# Editing a minibinder against a NifU family protein

The target is a NifU family protein from Actinomycetota.

Target sequence: MSGRRQPDIESVVSALHPFSSGLEADGYTLQVGLADGEGLCVEIVAGPEACEDCLIPKEMFTQMIVSTLDSKGLAFERVTLVYPNDRN

Starting binder: NLIEEIAERLQEFFKIFKKHRKLKLFIIFIITQIEDNDELDAEILENIFESDFEFYIKWMKKEDESEEEIKEIKYIFEQVLDMFLEILEEKQ

Structure prediction before any mutation:
Amino acid sequence: MSGRRQPDIESVVSALHPFSSGLEADGYTLQVGLADGEGLCVEIVAGPEACEDCLIPKEMFTQMIVSTLDSKGLAFERVTLVYPNDRN
Amino acid sequence: NLIEEIAERLQEFFKIFKKHRKLKLFIIFIITQIEDNDELDAEILENIFESDFEFYIKWMKKEDESEEEIKEIKYIFEQVLDMFLEILEEKQ
């Protein structure tokens, strides 16, 4: 059971901490979870006073997250970003 | 601890430029690129900022940003670049 190529969730949280810290100042919480296979799900949760003008386009932030994880050797085959208003 | 000093200066800076709060998250992205670079010099730093500015503007043009807003964003990028260049000189 050992030997699966799966980055440690704690390492992902650490790598994304600059983003999560900046988002918390704007009223958002960044949550990470592993998805089936080698997928990563990053969810942005809005608190009661979240700043709607503070979020960048989802595809842009996804590219930034992927680039950051790649540079730290934490690459995933799929990264999915979920924004608070993903109603479609 | 120069990175912490930059982070503190950026907090004060964005209090002044409230309408560009989206840019804060992108500047954090730039900082992560800089932290990963062991052999940083002024040319490399300037290339990072130029490339990242073009990336940011490309996305913001899709959002119909005015030419005045683009100029303000460029000014912010130049100020942040100057902060990093000062830190780089202090390490000599």

Every structure and outcome here is a computed prediction, not a laboratory measurement.

## F29T

Binder F29, on helix 2, rests against target F19, M64 and S67. F29T is expected to weaken binding greatly, so the parent sequence stays. No reliable pose emerges, probably because a small, polar threonine cannot fill the ring's largely hydrophobic site.

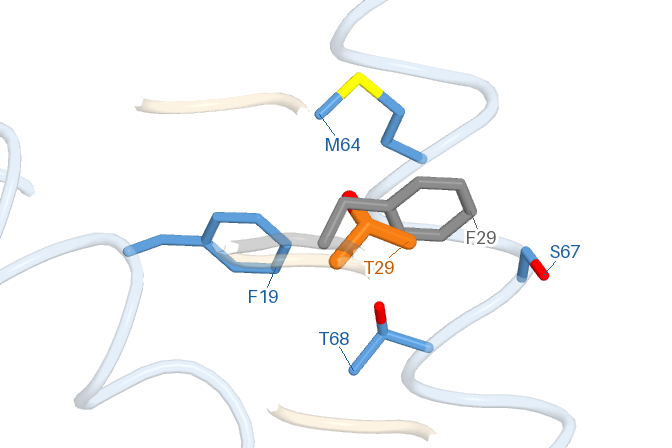
F29T, with the old side chain gray, the new one orange, and target F19, M64, S67 and T68 blue. These views use one predicted model apiece and draw its polar contacts as dashes; the text goes by what most predictions agree on, which may be fewer bonds.

## R21K

Binder R21, on helix 2, touches target loop residue C54. Predicted affinity following R21K turns out higher, and this mutant becomes the parent sequence. Lysine keeps that contact and adds target D53, while binder K22 stops packing there. The slimmer cation may fit better beside this acidic residue.

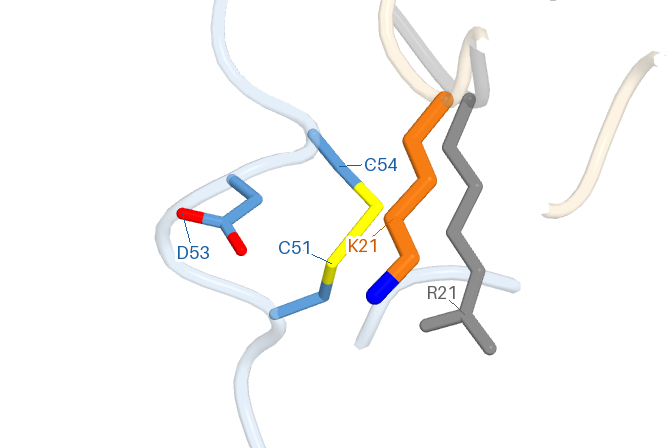
R21K beside target C51, D53 and C54.

## F29Y

F29Y adds a hydroxyl to the ring facing target F19, M64 and S67. Set against the parent sequence, the mutant is modelled as a roughly equivalent binder and is not kept. Tyrosine retains F19 and M64 and hydrogen-bonds to S67, suggesting that the ring matters most.

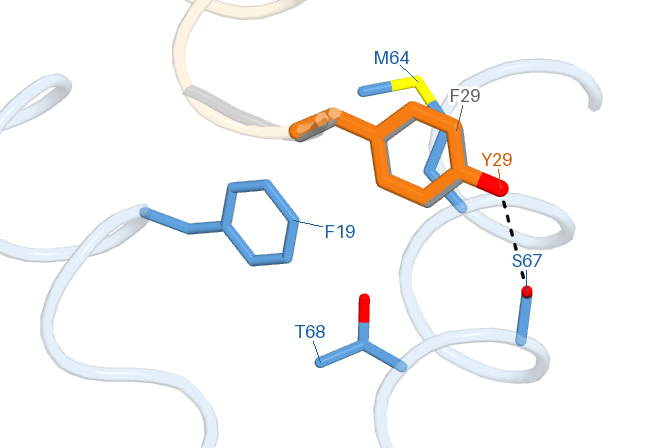
F29Y beside target F19, M64 and S67.

## K21R, K22D, L25V and F26Y

On helix 2, binder K21 and K22 meet the target's D53–I56 loop, L25 touches its F19, L23, I56 and F61, and F26 its M60 and M64. Consider these four edits, which together sharply worsen predicted binding. No dependable pose remains. Aspartate may repel target D53 and valine may leave a cavity, but neither is tested alone.

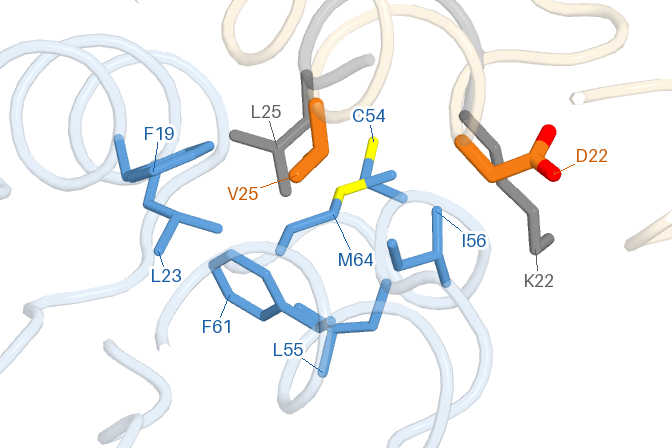
L25V and K22D near target F19, L23, L55, I56 and F61.

## L25I, D36Q, Y56K and E63N

Binder L25 occupies the hydrophobic patch, and D36 bonds with target S71 and K72. On helix 3, Y56 touches target M60 and E63 touches target P57. Owing to these edits, the modelled complex weakens greatly. I25 keeps leucine's partners, but Q36 loses the K72 salt bridge, K56 only grazes M60, and N63 disengages. The losses may add up.

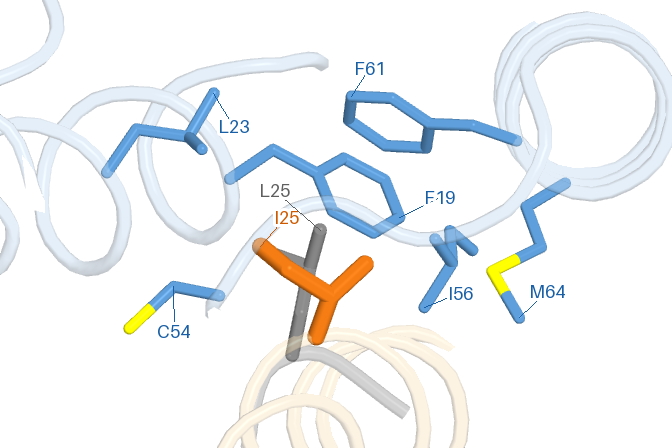
L25I among target F19, L23, I56 and F61.

## Y56W

Binder Y56 lies against target M60. Y56W is expected to weaken binding. Tryptophan also reaches target I56, but binder W59 loses target E59 and M60, so the larger ring may displace its neighbour.

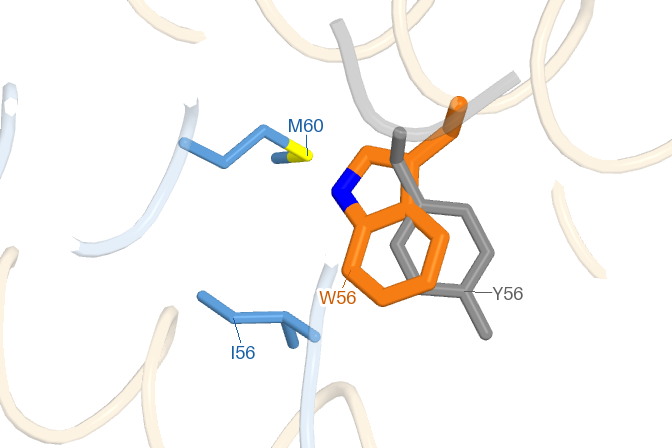
Y56W near target I56 and M60, with the old binder overlaid on the new pose.

## K24Y and Y56H

Binder K24, on helix 2, forms a salt bridge with target D26, while Y56 covers target M60. Computed affinity following K24Y and Y56H turns out much lower. Y24 touches target G22 and hydrogen-bonds to D26, and H56 scarcely reaches M60. Losing both the charge pair and the packing plausibly explains the drop.

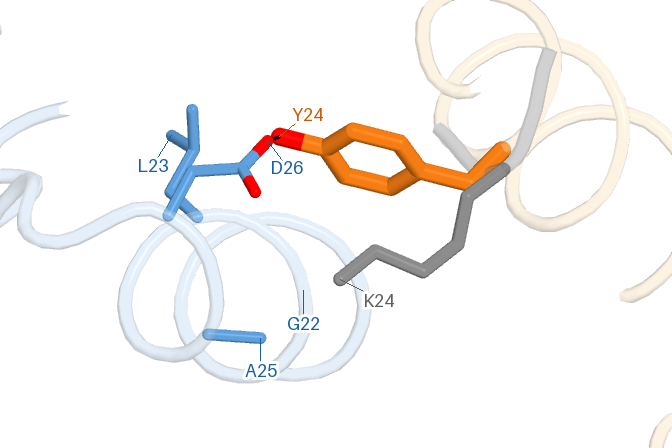
K24Y beside target G22 and D26.

## E63P

Binder E63 touches target P57. The E63P mutant is predicted to bind about as well as the parent sequence, which stays. Proline makes no lasting target contact, suggesting that this position contributes little.

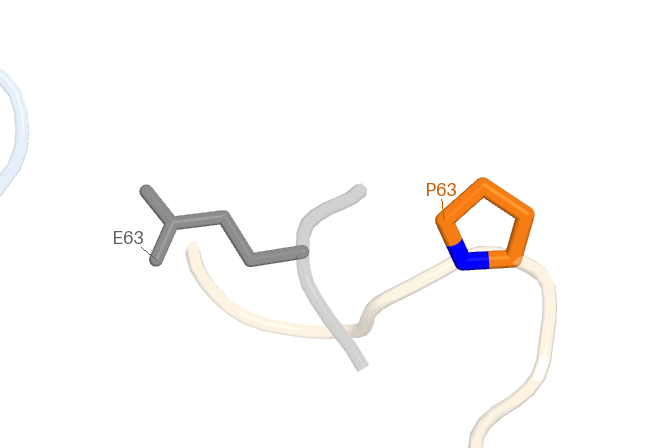
E63P, with the old binder overlaid on the new pose.

## A7Y, D36N, W59T and E65V

Binder A7, on helix 1, and loop residue E65 have no stable target partners. D36 bonds with target S71 and K72, and W59, on helix 3, touches target E59 and M60. Consider these edits, which together improve predicted binding and enter the parent sequence.

Y7 brushes target P18, N36 keeps only S71, T59 keeps only M60, and V65 stays free. Binder K62 gains a salt bridge to target E59, perhaps because removing tryptophan makes room, though no single edit can be credited.

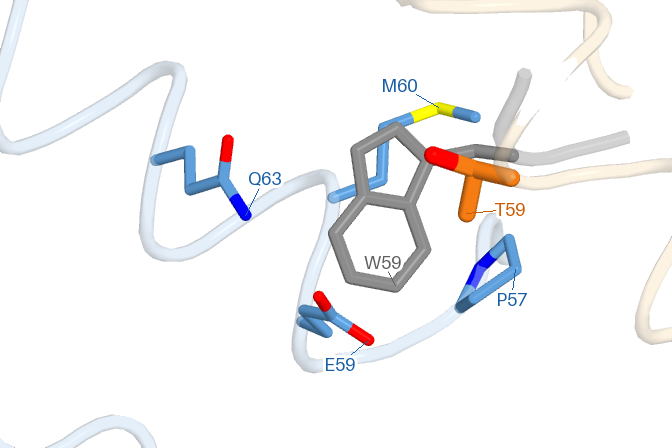
W59T beside target P57, E59, M60 and Q63.

## K21Y, F55L, T59I and E63M

Binder K21 touches target D53 and C54. On helix 3, F55 meets target M60 and Q63, T59 meets M60, and E63 meets P57. With these edits, the modelled complex stays about as strong, and they are not kept. Y21 trades target D53 for a hydrogen bond to D26, L55 only skims Q63, and I59 and M63 keep their partners. Gains and losses may cancel.

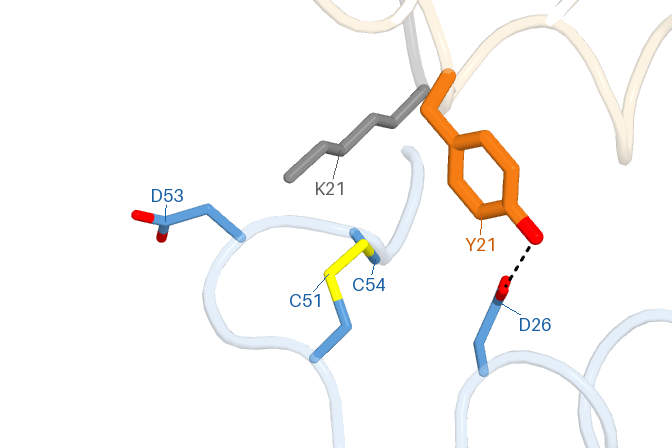
K21Y near target D26, D53 and C54.

## L25F and F55L

Binder L25 sits among target F19, L23, I56 and F61, and F55 against target M60 and Q63. L25F with F55L is expected to weaken binding greatly. F25 gains G22 but loses F19 and F61, while L55 makes only glancing contact. Since the previous mutant tolerates F55L, an oversized ring at 25 is the likelier cause.

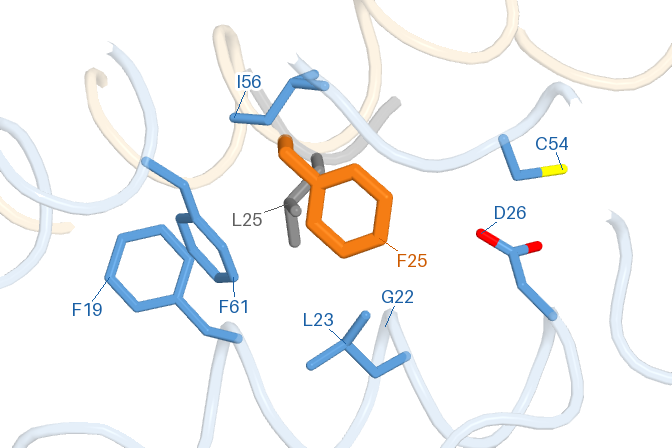
L25F among target F19, G22, L23, I56 and F61.

## K21R, I28V, M60G and E63Q

On helix 2, K21 meets target D53 and C54, and I28 meets target P18 and F19. On helix 3, the binder's own M60 touches target P57 and M60, and E63 shares P57. Predicted affinity following these edits turns out lower. V28 keeps its partners, but R21 loses D53, and G60 and Q63 both lose P57. Glycine may also destabilize the helix.

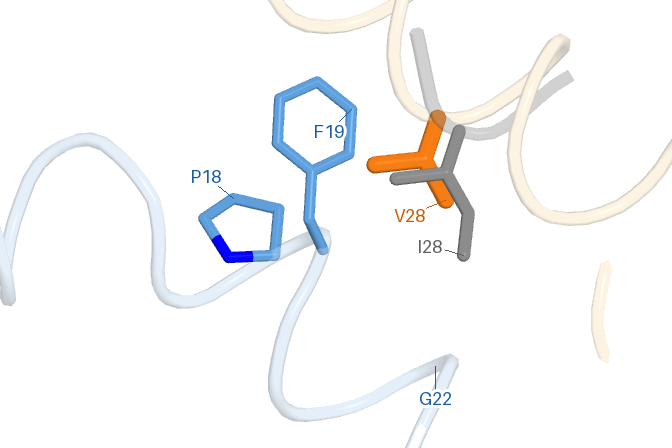
I28V beside target P18, F19 and G22.

## F29Y in the updated parent sequence

Binder F29 still faces target F19, M64 and S67. The F29Y mutant is again modelled as a comparable binder and is left behind. Tyrosine keeps these partners and hydrogen-bonds to S67, perhaps only repaying the cost of stripping water from its hydroxyl.

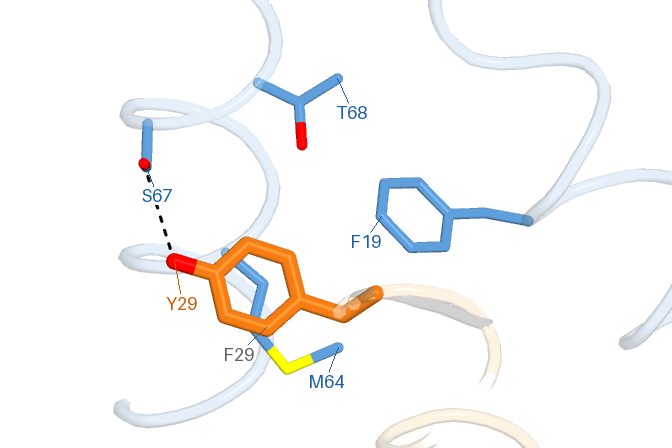
F29Y near target F19, M64, S67 and T68.

## K24Y, F26L, F55L and M60R

Binder K24 pairs with target D26, while binder F26, F55 and M60 surround target M60. Consider these edits, which worsen computed binding severely. Y24 disengages, L26 loses target M64, L55 loses target Q63, and R60 keeps only target P57. Binder K21 takes over the D26 salt bridge, apparently without making up for the thinner packing.

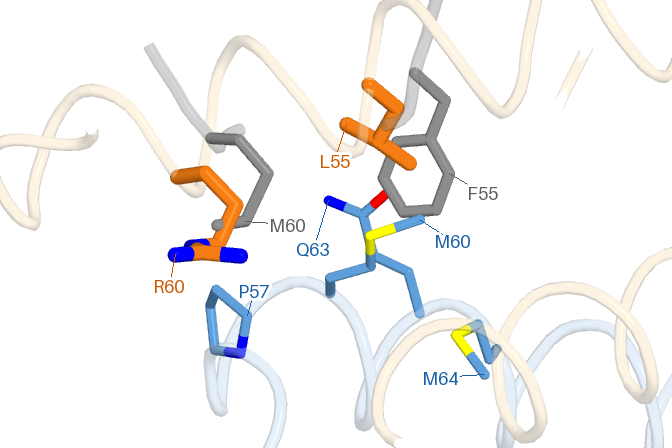
F55L and M60R near target P57, M60, Q63 and M64.

## E8K and K22P

Binder E8, on helix 1, has no regular target partner. K22 hydrogen-bonds to the backbone of target D53 and touches L55 and I56. After E8K and K22P, the predicted complex holds much as before, and neither is kept. K8 stays free, while P22 lies along target D53 through I56, its packing perhaps replacing the hydrogen bond.

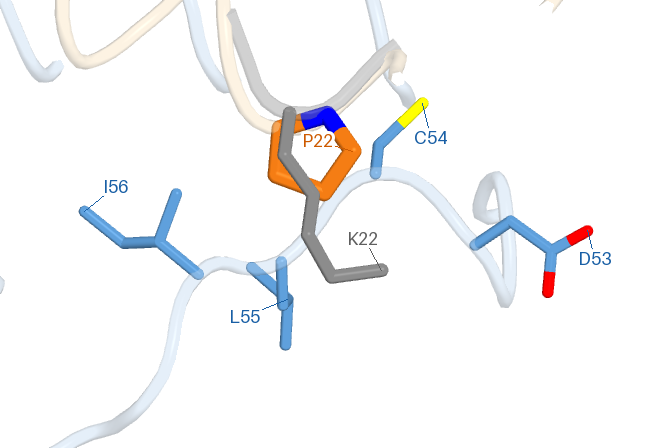
K22P beside target D53, C54, L55 and I56.

## K24I

Binder K24 pairs its positive charge with target D26. K24I is expected to weaken binding greatly. Isoleucine finds no stable partner, and binder K22 loses its hydrogen bond to target D53. This lone edit points to the salt bridge as an anchor.

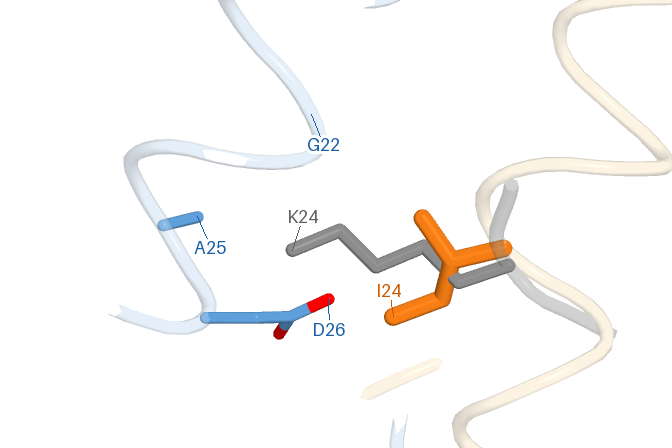
K24I beside target G22, A25 and D26.

## T32I and F55W

Binder T32, on helix 2, touches target P18, and F55 touches target M60 and Q63. Computed affinity following T32I and F55W turns out higher, and both join the parent sequence. I32 adds target F19 and T68, and W55 adds target M64. Broader hydrophobic packing probably outweighs the loss of binder K62's salt bridge, though either edit could be responsible.

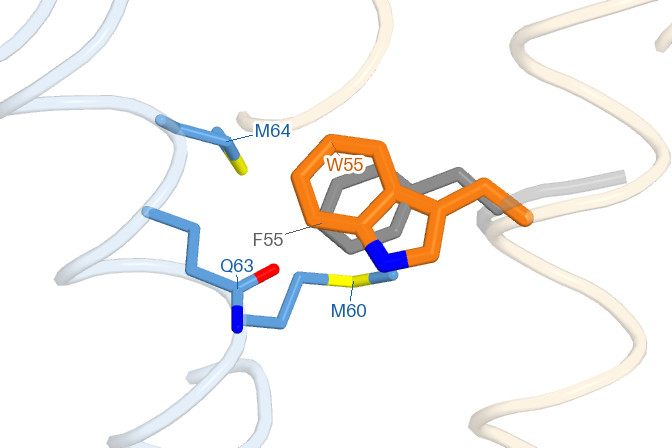
F55W beside target M60, Q63 and M64.

## F26W, I28S, F29W and E63R

Binder F26, I28 and F29 span target P18, F19, M60, M64 and S67, while E63 meets target P57. Set against the parent sequence, this mutant is predicted to be a far weaker binder. It has no trustworthy pose. The tryptophans may crowd the interface while serine removes hydrophobic surface.

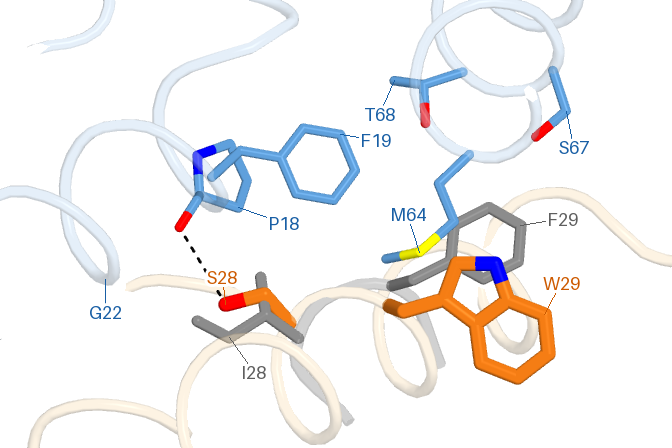
F29W and I28S near target P18, F19, M64 and S67.

## K22S, I28V, F29M and T59K

Binder K22 holds the target's D53 loop, I28 and F29 flank its F19, and T59 touches its P57 and M60. Owing to these edits, the modelled complex weakens greatly, and the pose shifts. S22 stays at the loop, V28 only brushes target G22, and K59 disengages. M29 enters the patch around target F19 and F61, both of which binder L25 loses, suggesting that flexible methionine cannot hold the helix in place.

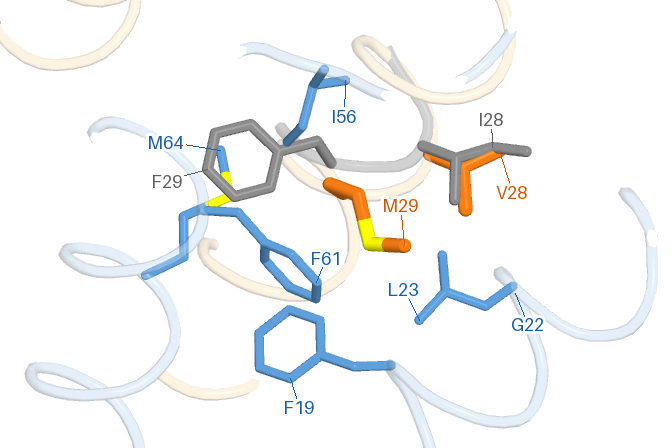
F29M and I28V near target F19, G22, F61 and M64, with the old binder overlaid on the new pose.

## What the predictions favor

The best design carries A7Y, R21K, T32I, D36N, F55W, W59T and E65V. Its interface is confidently modelled, and it is predicted to bind far better than the starting binder.

Final binder: NLIEEIYERLQEFFKIFKKHKKLKLFIIFIIIQIENNDELDAEILENIFESDFEWYIKTMKKEDVSEEEIKEIKYIFEQVLDMFLEILEEKQ

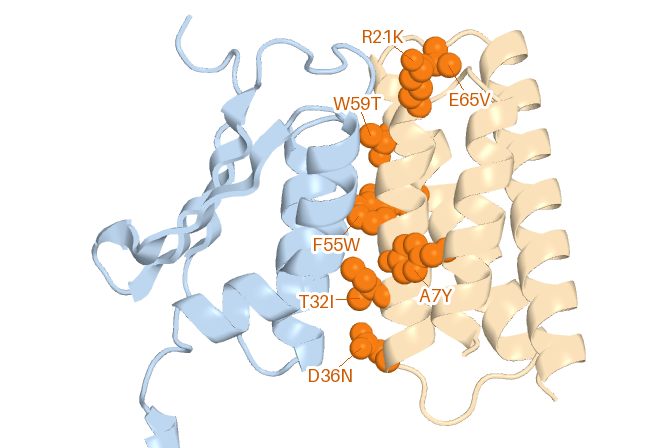
The final complex, with the target pale blue, the binder pale orange and the changed side chains as orange spheres.

The predictions favor a hydrophobic face on binder helix 2: leucine at 25 among target F19, L23, I56 and F61, and phenylalanine or tyrosine at 29 against target F19 and M64, flanked by binder F26, I28 and I32. At the edge, they favor lysine at 24 for target D26, and lysine over arginine at 21. On helix 3, they favor W55 and Y56 around target M60, although W55, like I32, is supported only by a combined mutant.

Binder positions 22 and 63 appear more forgiving, each accepting proline. The predictions argue against removing the charge at 24, losing the ring at 29, enlarging 56 to tryptophan, or reshaping several central hydrophobic side chains at once.